The target is a protein containing a PD-(D/E)XK endonuclease domain. The site lies toward its N-terminal end, across a pair of helices and the adjoining strands and loops.

Target sequence: MKKFTISTATRKKAEKRAADLPLLNNSIRKGKGAAVAYIGEALVLHLEGGEIKDTYDYDLIDRNGVKIDVKTKERKVAPRSNYNCTVADFNTKQKCDRYAFVSVLNDMKTAWYLGSISKEEFYKKAVFRKKGELDPDSSPNYPFKFTADCYNIPTSELELE

Starting binder, a 124-residue nanobody: QVQLVESGGGLVQPGGSLRLSCAASGFNFRYHEMNWVRQPPGKGLEWVSGILPIGSSPVYADSVEGRFTIIRDNDKKMVYLQMTSLKTEDTAVYYCAKDTPLVTETDDDYFDHEGQGTQVTVSS

The predicted pose of the binder on its target:
Amino acid sequence: MKKFTISTATRKKAEKRAADLPLLNNSIRKGKGAAVAYIGEALVLHLEGGEIKDTYDYDLIDRNGVKIDVKTKERKVAPRSNYNCTVADFNTKQKCDRYAFVSVLNDMKTAWYLGSISKEEFYKKAVFRKKGELDPDSSPNYPFKFTADCYNIPTSELELE
Amino acid sequence: QVQLVESGGGLVQPGGSLRLSCAASGFNFRYHEMNWVRQPPGKGLEWVSGILPIGSSPVYADSVEGRFTIIRDNDKKMVYLQMTSLKTEDTAVYYCAKDTPLVTETDDDYFDHEGQGTQVTVSS
């Protein structure tokens, strides 16, 4: 995992984007979710180069023409190698070549590039979970039930480039 | 090669207006975020405004919001900064920047700029 400090300008752009933009993909996600997504896209663009496209199917194309969809998750704590990286079932139809995963702290001051994986390799390794299923890795004191049908892979299975 | 050429600066009194221009070439302009940054005398770079690619709203630093307007013209590959109600603290060299190198090991703003900039001086 690679740790990064998020600049004041980036946080401000992310917050302004979240306040002013319409929904990008009929998601009910608004406000903080849109800001966090922008941060993830900016981080991957910084690392990979290329061009932001912001289509339904992918967020950017790298310098080699690879279509990358960026999955960004907001967390209260720093990521660990055993934490899940998730693609919701309703996003599996996206026509991209790779997934890139980013974790962002709640204050949007710190983020981690967790890695990337080809779409093909992701679904080869992923574990499917149904909405309402108890996460077997959650603790008895902090049980977690999945809020949507989704595919999960541990952070340790991602490629760092 | 990427080229960004700023123009339109000058000397203006407080309360005045200026329009800055940035001519871009050497990259696929419409798919890149464009920004204005400024360097006040004896200080580091300060982000002023940004405009995301297609389908995005412009954004502004708090210090300029309501006074400055960023505009892009994808056909002409131009970015503009319409400045009004100028203040002495707006005195700086203004640069346009392609994309944002938004991640650093510090919380300071960091931008790569390609051009020589254009001087704006707000003075009585």
């Amino acid at each position: 995992m690679k740790k990064f400090t998020i600049s004041t300008a980036t946080r401000k752009k992310a917050e302004k984007r979240a306040a002013d933009l319409p929904l990008l993909n009929n998601s009910i996600r608004k406000g903080k979710g849109a800001a966090v997504a922008y941060i993830g896209e900016a981080l991957v663009l910084h690392l990979e180069g290329g061009e932001i496209k912001d289509t339904y199917d992918y967020d950017l194309i790298d310098r080699n023409g690879v279509k990358i969809d960026v999955k960004t998750k907001e967390r209260k704590v720093a990521p660990r190698s055993n934490y899940n990286c998730t693609v919701a079932d309703f996003n599996t139809k996206q026509k991209c070549d790779r997934y890139a995963f980013v974790s962002v702290l709640n204050d949007m001051k710190t983020a981690w590039y967790l890695g990337s994986i080809s779409k093909e390799e992701f679904y080869k390794k992923a574990v499917f979970r149904k909405k309402g299923e108890l996460d077997p890795d959650s603790s008895p004191n902090y049980p977690f039930k999945f809020t949507a049908d989704c595919y999960n892979i541990p952070t340790s299975e991602l490629e760092l480039e | 090669q990427v080229q960004l050429v700023e123009s339109g600066g000058g000397l203006v009194q407080p309360g005045g207006s200026l329009r800055l221009s940035c001519a871009a070439s050497g990259f696929n302009f419409r798919y890149h975020e464009m920004n204005w940054v400024r360097q006040p005398p004896g200080k580091g770079l300060e982000w002023v405004s940004g405009i995301l690619p297609i389908g995005s709203s412009p954004v502004y630093a708090d210090s300029v919001e309501g006074r400055f307007t960023i505009i892009r013209d994808n056909d002409k590959k131009m970015v503009y900064l319409q400045m009004t109600s100028l203040k002495t603290e707006d005195t700086a060299v203004y640069y346009c920047a392609k994309d944002t190198p938004l991640v650093t090991e510090t919380d300071d703003d960091y931008f790569d700029h390609e051009g020589q900039g254009t001087q704006v001086t707000v003075s009585s």

Residues are numbered sequentially along each chain, not by an antibody scheme, and every swap is in the binder. No experiment stands behind the structures or binding outcomes here; all are computed predictions.

## Variant 1

Leu52Phe: good idea or bad idea for binding?

Result: Good idea; predicted affinity rises sharply. The starting binder cannot be placed reliably on the target, whereas Phe52 now settles against target Lys13, Lys16, Arg17 and Tyr38. Its broad ring plausibly suits both the tyrosine and the hydrocarbon stems of the basic side chains. This variant becomes the working design.

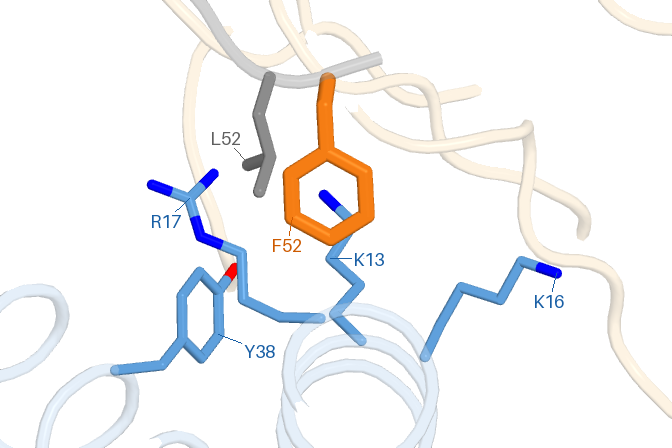
Leu52Phe beside target Lys13, Lys16, Arg17 and Tyr38, with the old side chain gray, the new one orange and target residues blue. The close-ups each come from a single predicted structure, whose polar contacts are dashed; the text follows the consensus of the predictions, so the two can differ.

## Variant 2

Does Ser57Glu/Val59Glu/Thr100Leu leave binding unchanged?

Result: No, predicted binding falls steeply. In the working design, Ser57 makes a backbone hydrogen bond to target Asp20, Val59 rests on target Lys12, Lys13 and Lys16, and Thr100 hydrogen-bonds to target Tyr38. The variant has no dependable placement. Glu57 may repel Asp20, and leucine lacks threonine's hydroxyl, but the effects cannot be separated. The swaps are dropped.

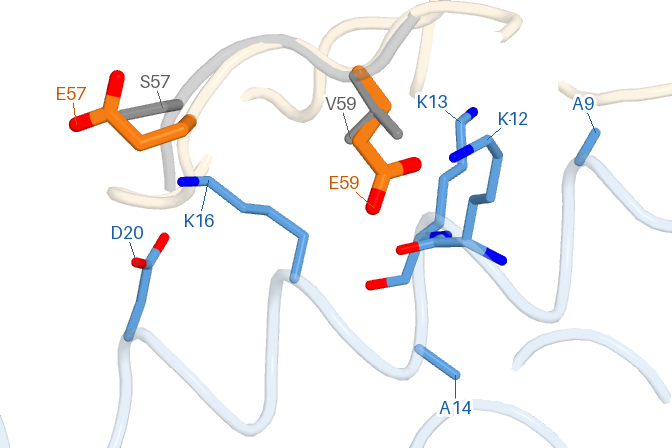
Val59Glu and Ser57Glu overlaid on the earlier pose, near target Lys12, Lys13, Lys16 and Asp20.

## Variant 3

If the working design acquires Glu33Arg, which way does binding move?

Result: Far downward, the prediction says. Glu33 forms a salt bridge with target Lys13 and a hydrogen bond to target Tyr38; with arginine, no convincing complex emerges. Putting a positive charge beside the lysine probably turns attraction into repulsion. Glu33 stays.

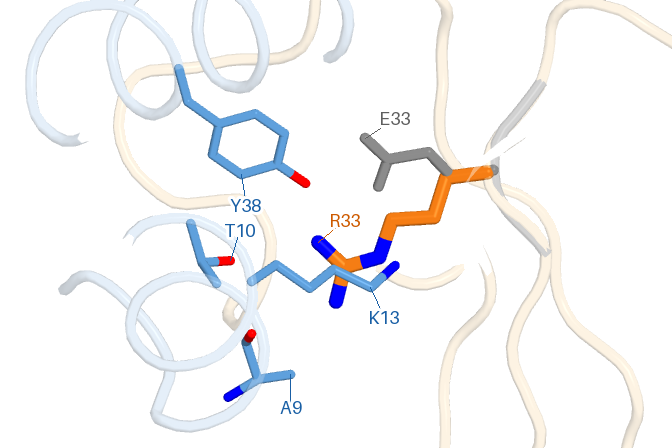
Glu33Arg overlaid on the earlier pose, with target Ala9, Thr10, Lys13 and Tyr38.

## Variant 4

Suppose the budget covers only variants that improve binding. Does Leu102Phe/Val103Asp/Tyr110Glu qualify?

Result: It qualifies; predicted binding goes up. Phe102 keeps leucine's contacts with target Ala42, Leu43 and His46, reaches Phe4 and Thr10 as well, and adds a backbone hydrogen bond to His46. The ring may fill this largely nonpolar patch better. Where Val103 only grazes the target, Asp103 bonds backbone to backbone with target Thr5. Position 110 makes no lasting contact either way.

Elsewhere, binder Trp47 meets target Lys13 and binder Ser56 hydrogen-bonds to target Arg17, while binder Pro101 loses backbone bonds to target Ser7 and Thr10. The swaps share the credit and all join the working design.

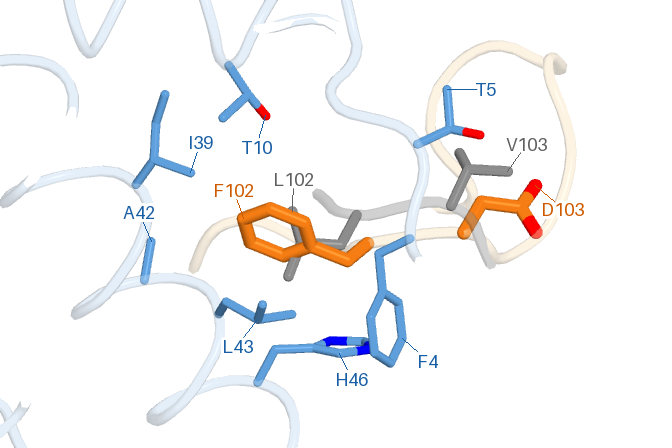
Leu102Phe and Val103Asp with target Phe4, Thr5, Thr10, Ala42, Leu43 and His46.

## Variant 5

Does Glu33Leu/Glu105Thr do anything to binding at all?

Result: Yes, it greatly weakens modelled binding, leaving the binder's placement uncertain. Leucine cannot reproduce Glu33's salt bridge to target Lys13 or its hydrogen bond to target Tyr38. Since Glu105 only brushes target Thr5, position 33 is the likelier cause, though it is not isolated here. Neither swap is kept.

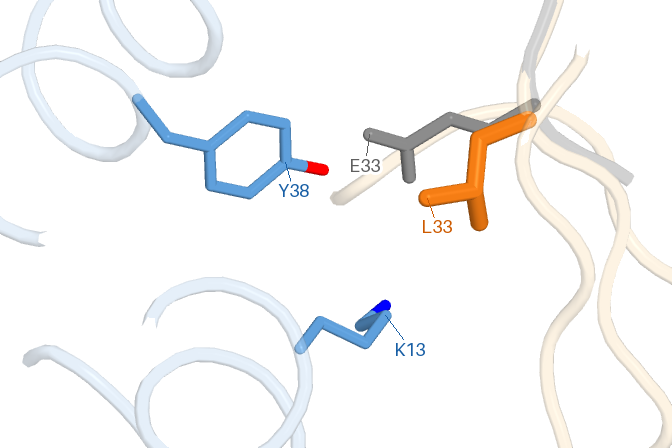
Glu33Leu beside target Lys13 and Tyr38.

## Variant 6

Would you expect Thr104Glu/Glu105Asp to loosen the binder's hold?

Result: No, the predicted hold tightens. Thr104 lies against target Phe4; Glu104 preserves that contact and adds a salt bridge with target Lys2. Its length and negative charge appear to suit this strand. Position 105 skims target Thr5 before and after, so the contacts point toward 104. Both swaps enter the working design.

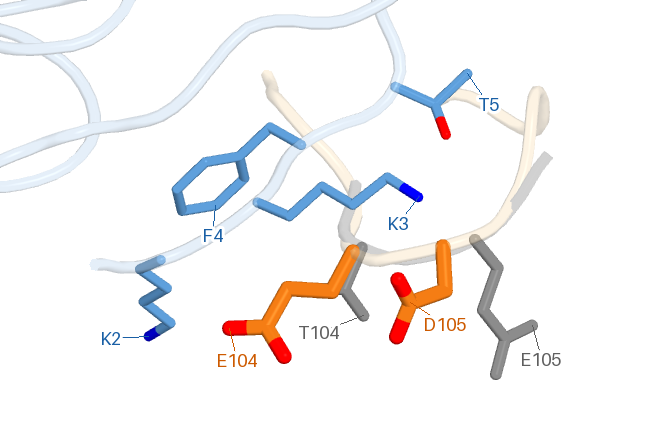
Thr104Glu and Glu105Asp with target Lys2, Lys3, Phe4 and Thr5.

## Variant 7

Is Asn28Arg a good or a bad idea for binding?

Result: Neither, really; computed binding holds about steady. Arginine turns Asn28's hydrogen bond with target Glu51 into a salt bridge, but also brings positive charge close to target Lys53. Binder Phe52 loses touch with target Lys16 too. Gains and costs may cancel, and the working design keeps Asn28.

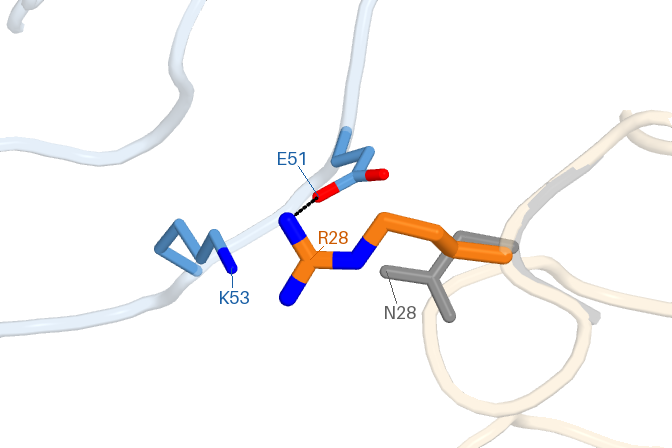
Asn28Arg beside target Glu51 and Lys53.

## Variant 8

Does binding stay the same with Tyr31His/Phe102Gly/Glu104Ile?

Result: No, it is predicted to drop heavily. Gly102 gives up all of the ring's packing and merely grazes target Ser7. Ile104 contacts target Phe4, Leu43 and His46 but forfeits the Lys2 salt bridge. His31 gains a hydrogen bond to target Glu51, while binder Asn28 loses its packing there and binder Thr100 parts from target Thr10 and Tyr38. The missing ring and charge probably both contribute. Nothing is carried forward.

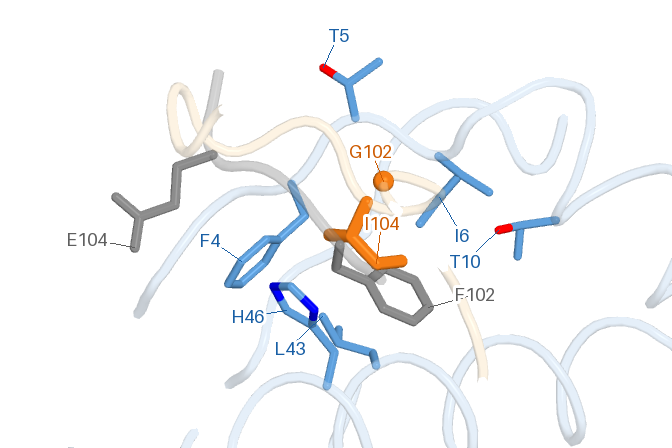
Phe102Gly and Glu104Ile near target Phe4, Thr10, Leu43 and His46, with the old binder overlaid on the new pose.

## Variant 9

Imagine adding Tyr31Gln/Asp105Gln to the working design. Where does binding go?

Result: Downward, by the prediction. Gln31 still lies against target Glu51, as tyrosine does, and Gln105 loses a faint contact with target Thr5. These small differences do not explain the decline well; less aromatic surface or less negative charge might matter. The working design stands.

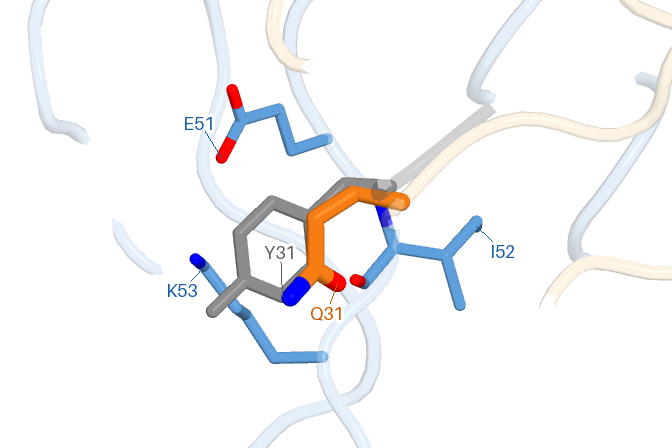
Tyr31Gln with target Glu51, Ile52 and Lys53.

## Variant 10

If only improved binders earn a place, does His32Asn/Phe102Tyr get one?

Result: It does not; expected binding plunges, and no trustworthy pose remains. In the working design, His32 leans on target Glu51 and Phe102 occupies the patch around target Phe4 and Leu43. Tyrosine's hydroxyl may be hard to bury there, although losing His32 could also be responsible. Both swaps are discarded.

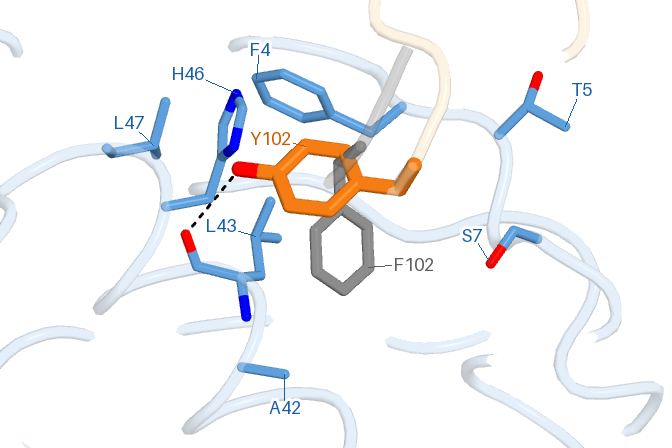
Phe102Tyr among target Phe4, Ala42, Leu43, His46 and Leu47.

## Variant 11

Does Glu33Asp/Phe102Leu/Asp105Arg have any effect on binding?

Result: Yes, predicted binding is much weaker. The swaps shorten the acid facing target Lys13, remove the ring beside target Phe4 and reverse a charge near target Thr5. Without a reliable pose, the new contacts are unknown. Leu102 allows a defined complex in variant 1, so the damage may come from the combination. None is retained.

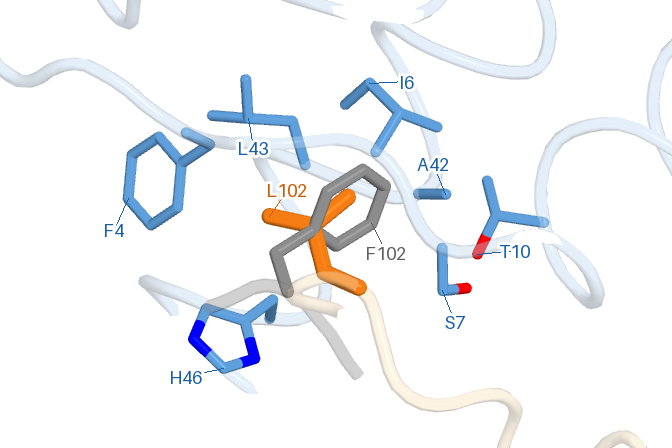
Phe102Leu with target Phe4, Thr10, Ala42, Leu43 and His46.

## Variant 12

Should Pro101Gly/Asp105Gly loosen the binder's grip?

Result: Yes, the modelled grip loosens. Both positions touch the target only lightly before and after, but binder Phe102 loses its backbone hydrogen bond to target His46. Glycines may make this loop too flexible to hold its shape, especially where one replaces a rigid proline. The working design is unchanged.

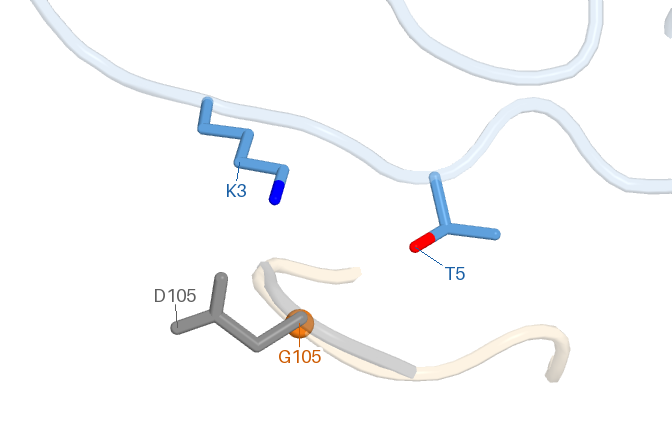
Asp105Gly beside target Lys3 and Thr5.

## Variant 13

Glu104Ile on its own: good or bad for binding?

Result: Bad; predicted binding drops. Isoleucine still rests on target Phe4 but loses the packing and salt bridge with target Lys2. This isolated swap suggests that nonpolar contact cannot replace the charge pair, and supports a role for Glu104 in variant 6. Glu104 stays.

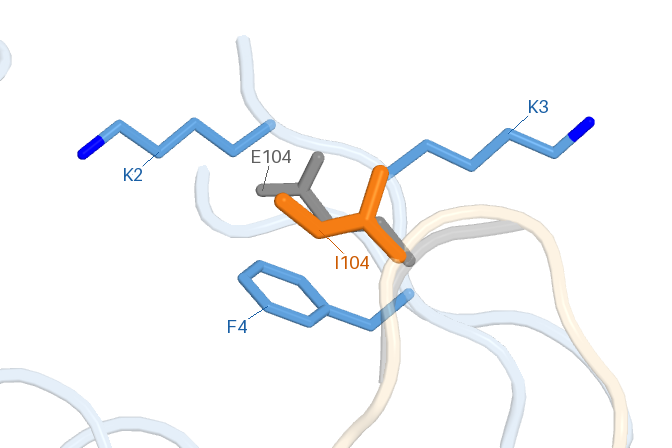
Glu104Ile with target Lys2, Lys3 and Phe4.

## Variant 14

Is binding unaffected by Val59Trp/Pro101Leu/Asp107His?

Result: No, computed binding falls a long way, with no credible placement. Val59 fits against target Lys12, Lys13 and Lys16, where tryptophan may be too bulky. Pro101 and Asp107 make only glancing contacts, but replacing them could reshape their loop. The cause is unresolved, and the swaps are set aside.

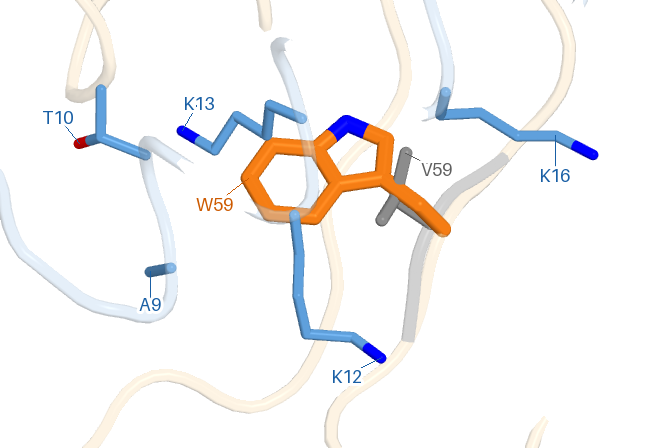
Val59Trp overlaid on the earlier pose, near target Lys12, Lys13 and Lys16.

## Variant 15

Were the working design to take Glu33Asp/Thr100Ser/Glu104Ile, how would binding shift?

Result: Steeply downward, as modelled. Asp33 and Ser100 preserve their predecessors' polar links to target Lys13 and Tyr38, but Ile104 loses both target Lys2 and Phe4. Hydrogen bonds from binder Phe102 to target His46 and from binder Asp109 to target Ser7 also vanish, though binder Pro101 gains one to target Thr10. The fall exceeds that of Glu104Ile alone, suggesting that the shorter or smaller side chains add a cost. The swaps are not adopted.

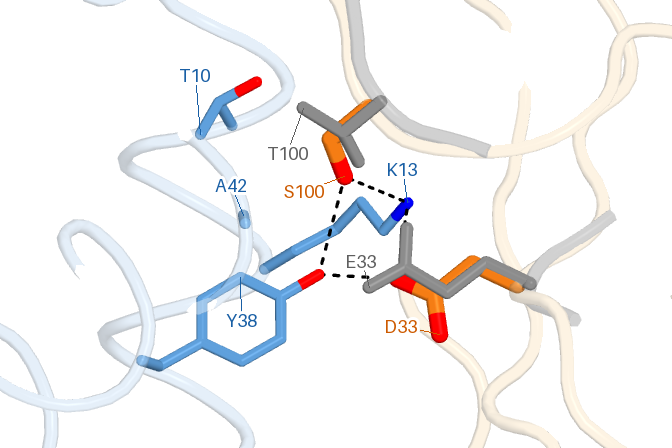
Thr100Ser and Glu33Asp with target Thr10, Lys13, Tyr38 and Ala42.

## The design and its interface

The best design overall is variant 6, predicted to bind far better than the start and with a confidently modelled interface. It carries Leu52Phe/Leu102Phe/Val103Asp/Thr104Glu/Glu105Asp/Tyr110Glu.

Final sequence: QVQLVESGGGLVQPGGSLRLSCAASGFNFRYHEMNWVRQPPGKGLEWVSGIFPIGSSPVYADSVEGRFTIIRDNDKKMVYLQMTSLKTEDTAVYYCAKDTPFDEDTDDDEFDHEGQGTQVTVSS

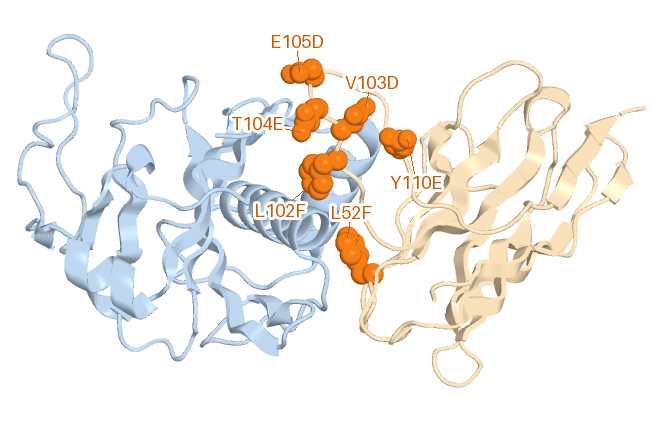
The final complex, with the target pale blue, the binder pale orange and side chains that differ from the start as orange spheres.

The predictions favor aromatic packing combined with well-placed acids. They prefer phenylalanine at binder position 52, against the target's basic helix and Tyr38, and at 102, in the patch around target Phe4, Leu43 and His46. They favor glutamate at 33 and 104, paired with target Lys13 and Lys2 respectively. Compact Val59, hydrogen-bonding Thr100 and the backbone of Asp103 support this arrangement from the binder's side.

The clearest things to avoid, each tested alone, are leucine at 52, arginine at 33 and isoleucine at 104. Combined swaps also caution, less decisively, against replacing Phe102, adding bulk or charge at 59, and putting glycines in the binder loop from 101 to 105. A new salt bridge beside a like charge, as at binder position 28, brings no predicted gain.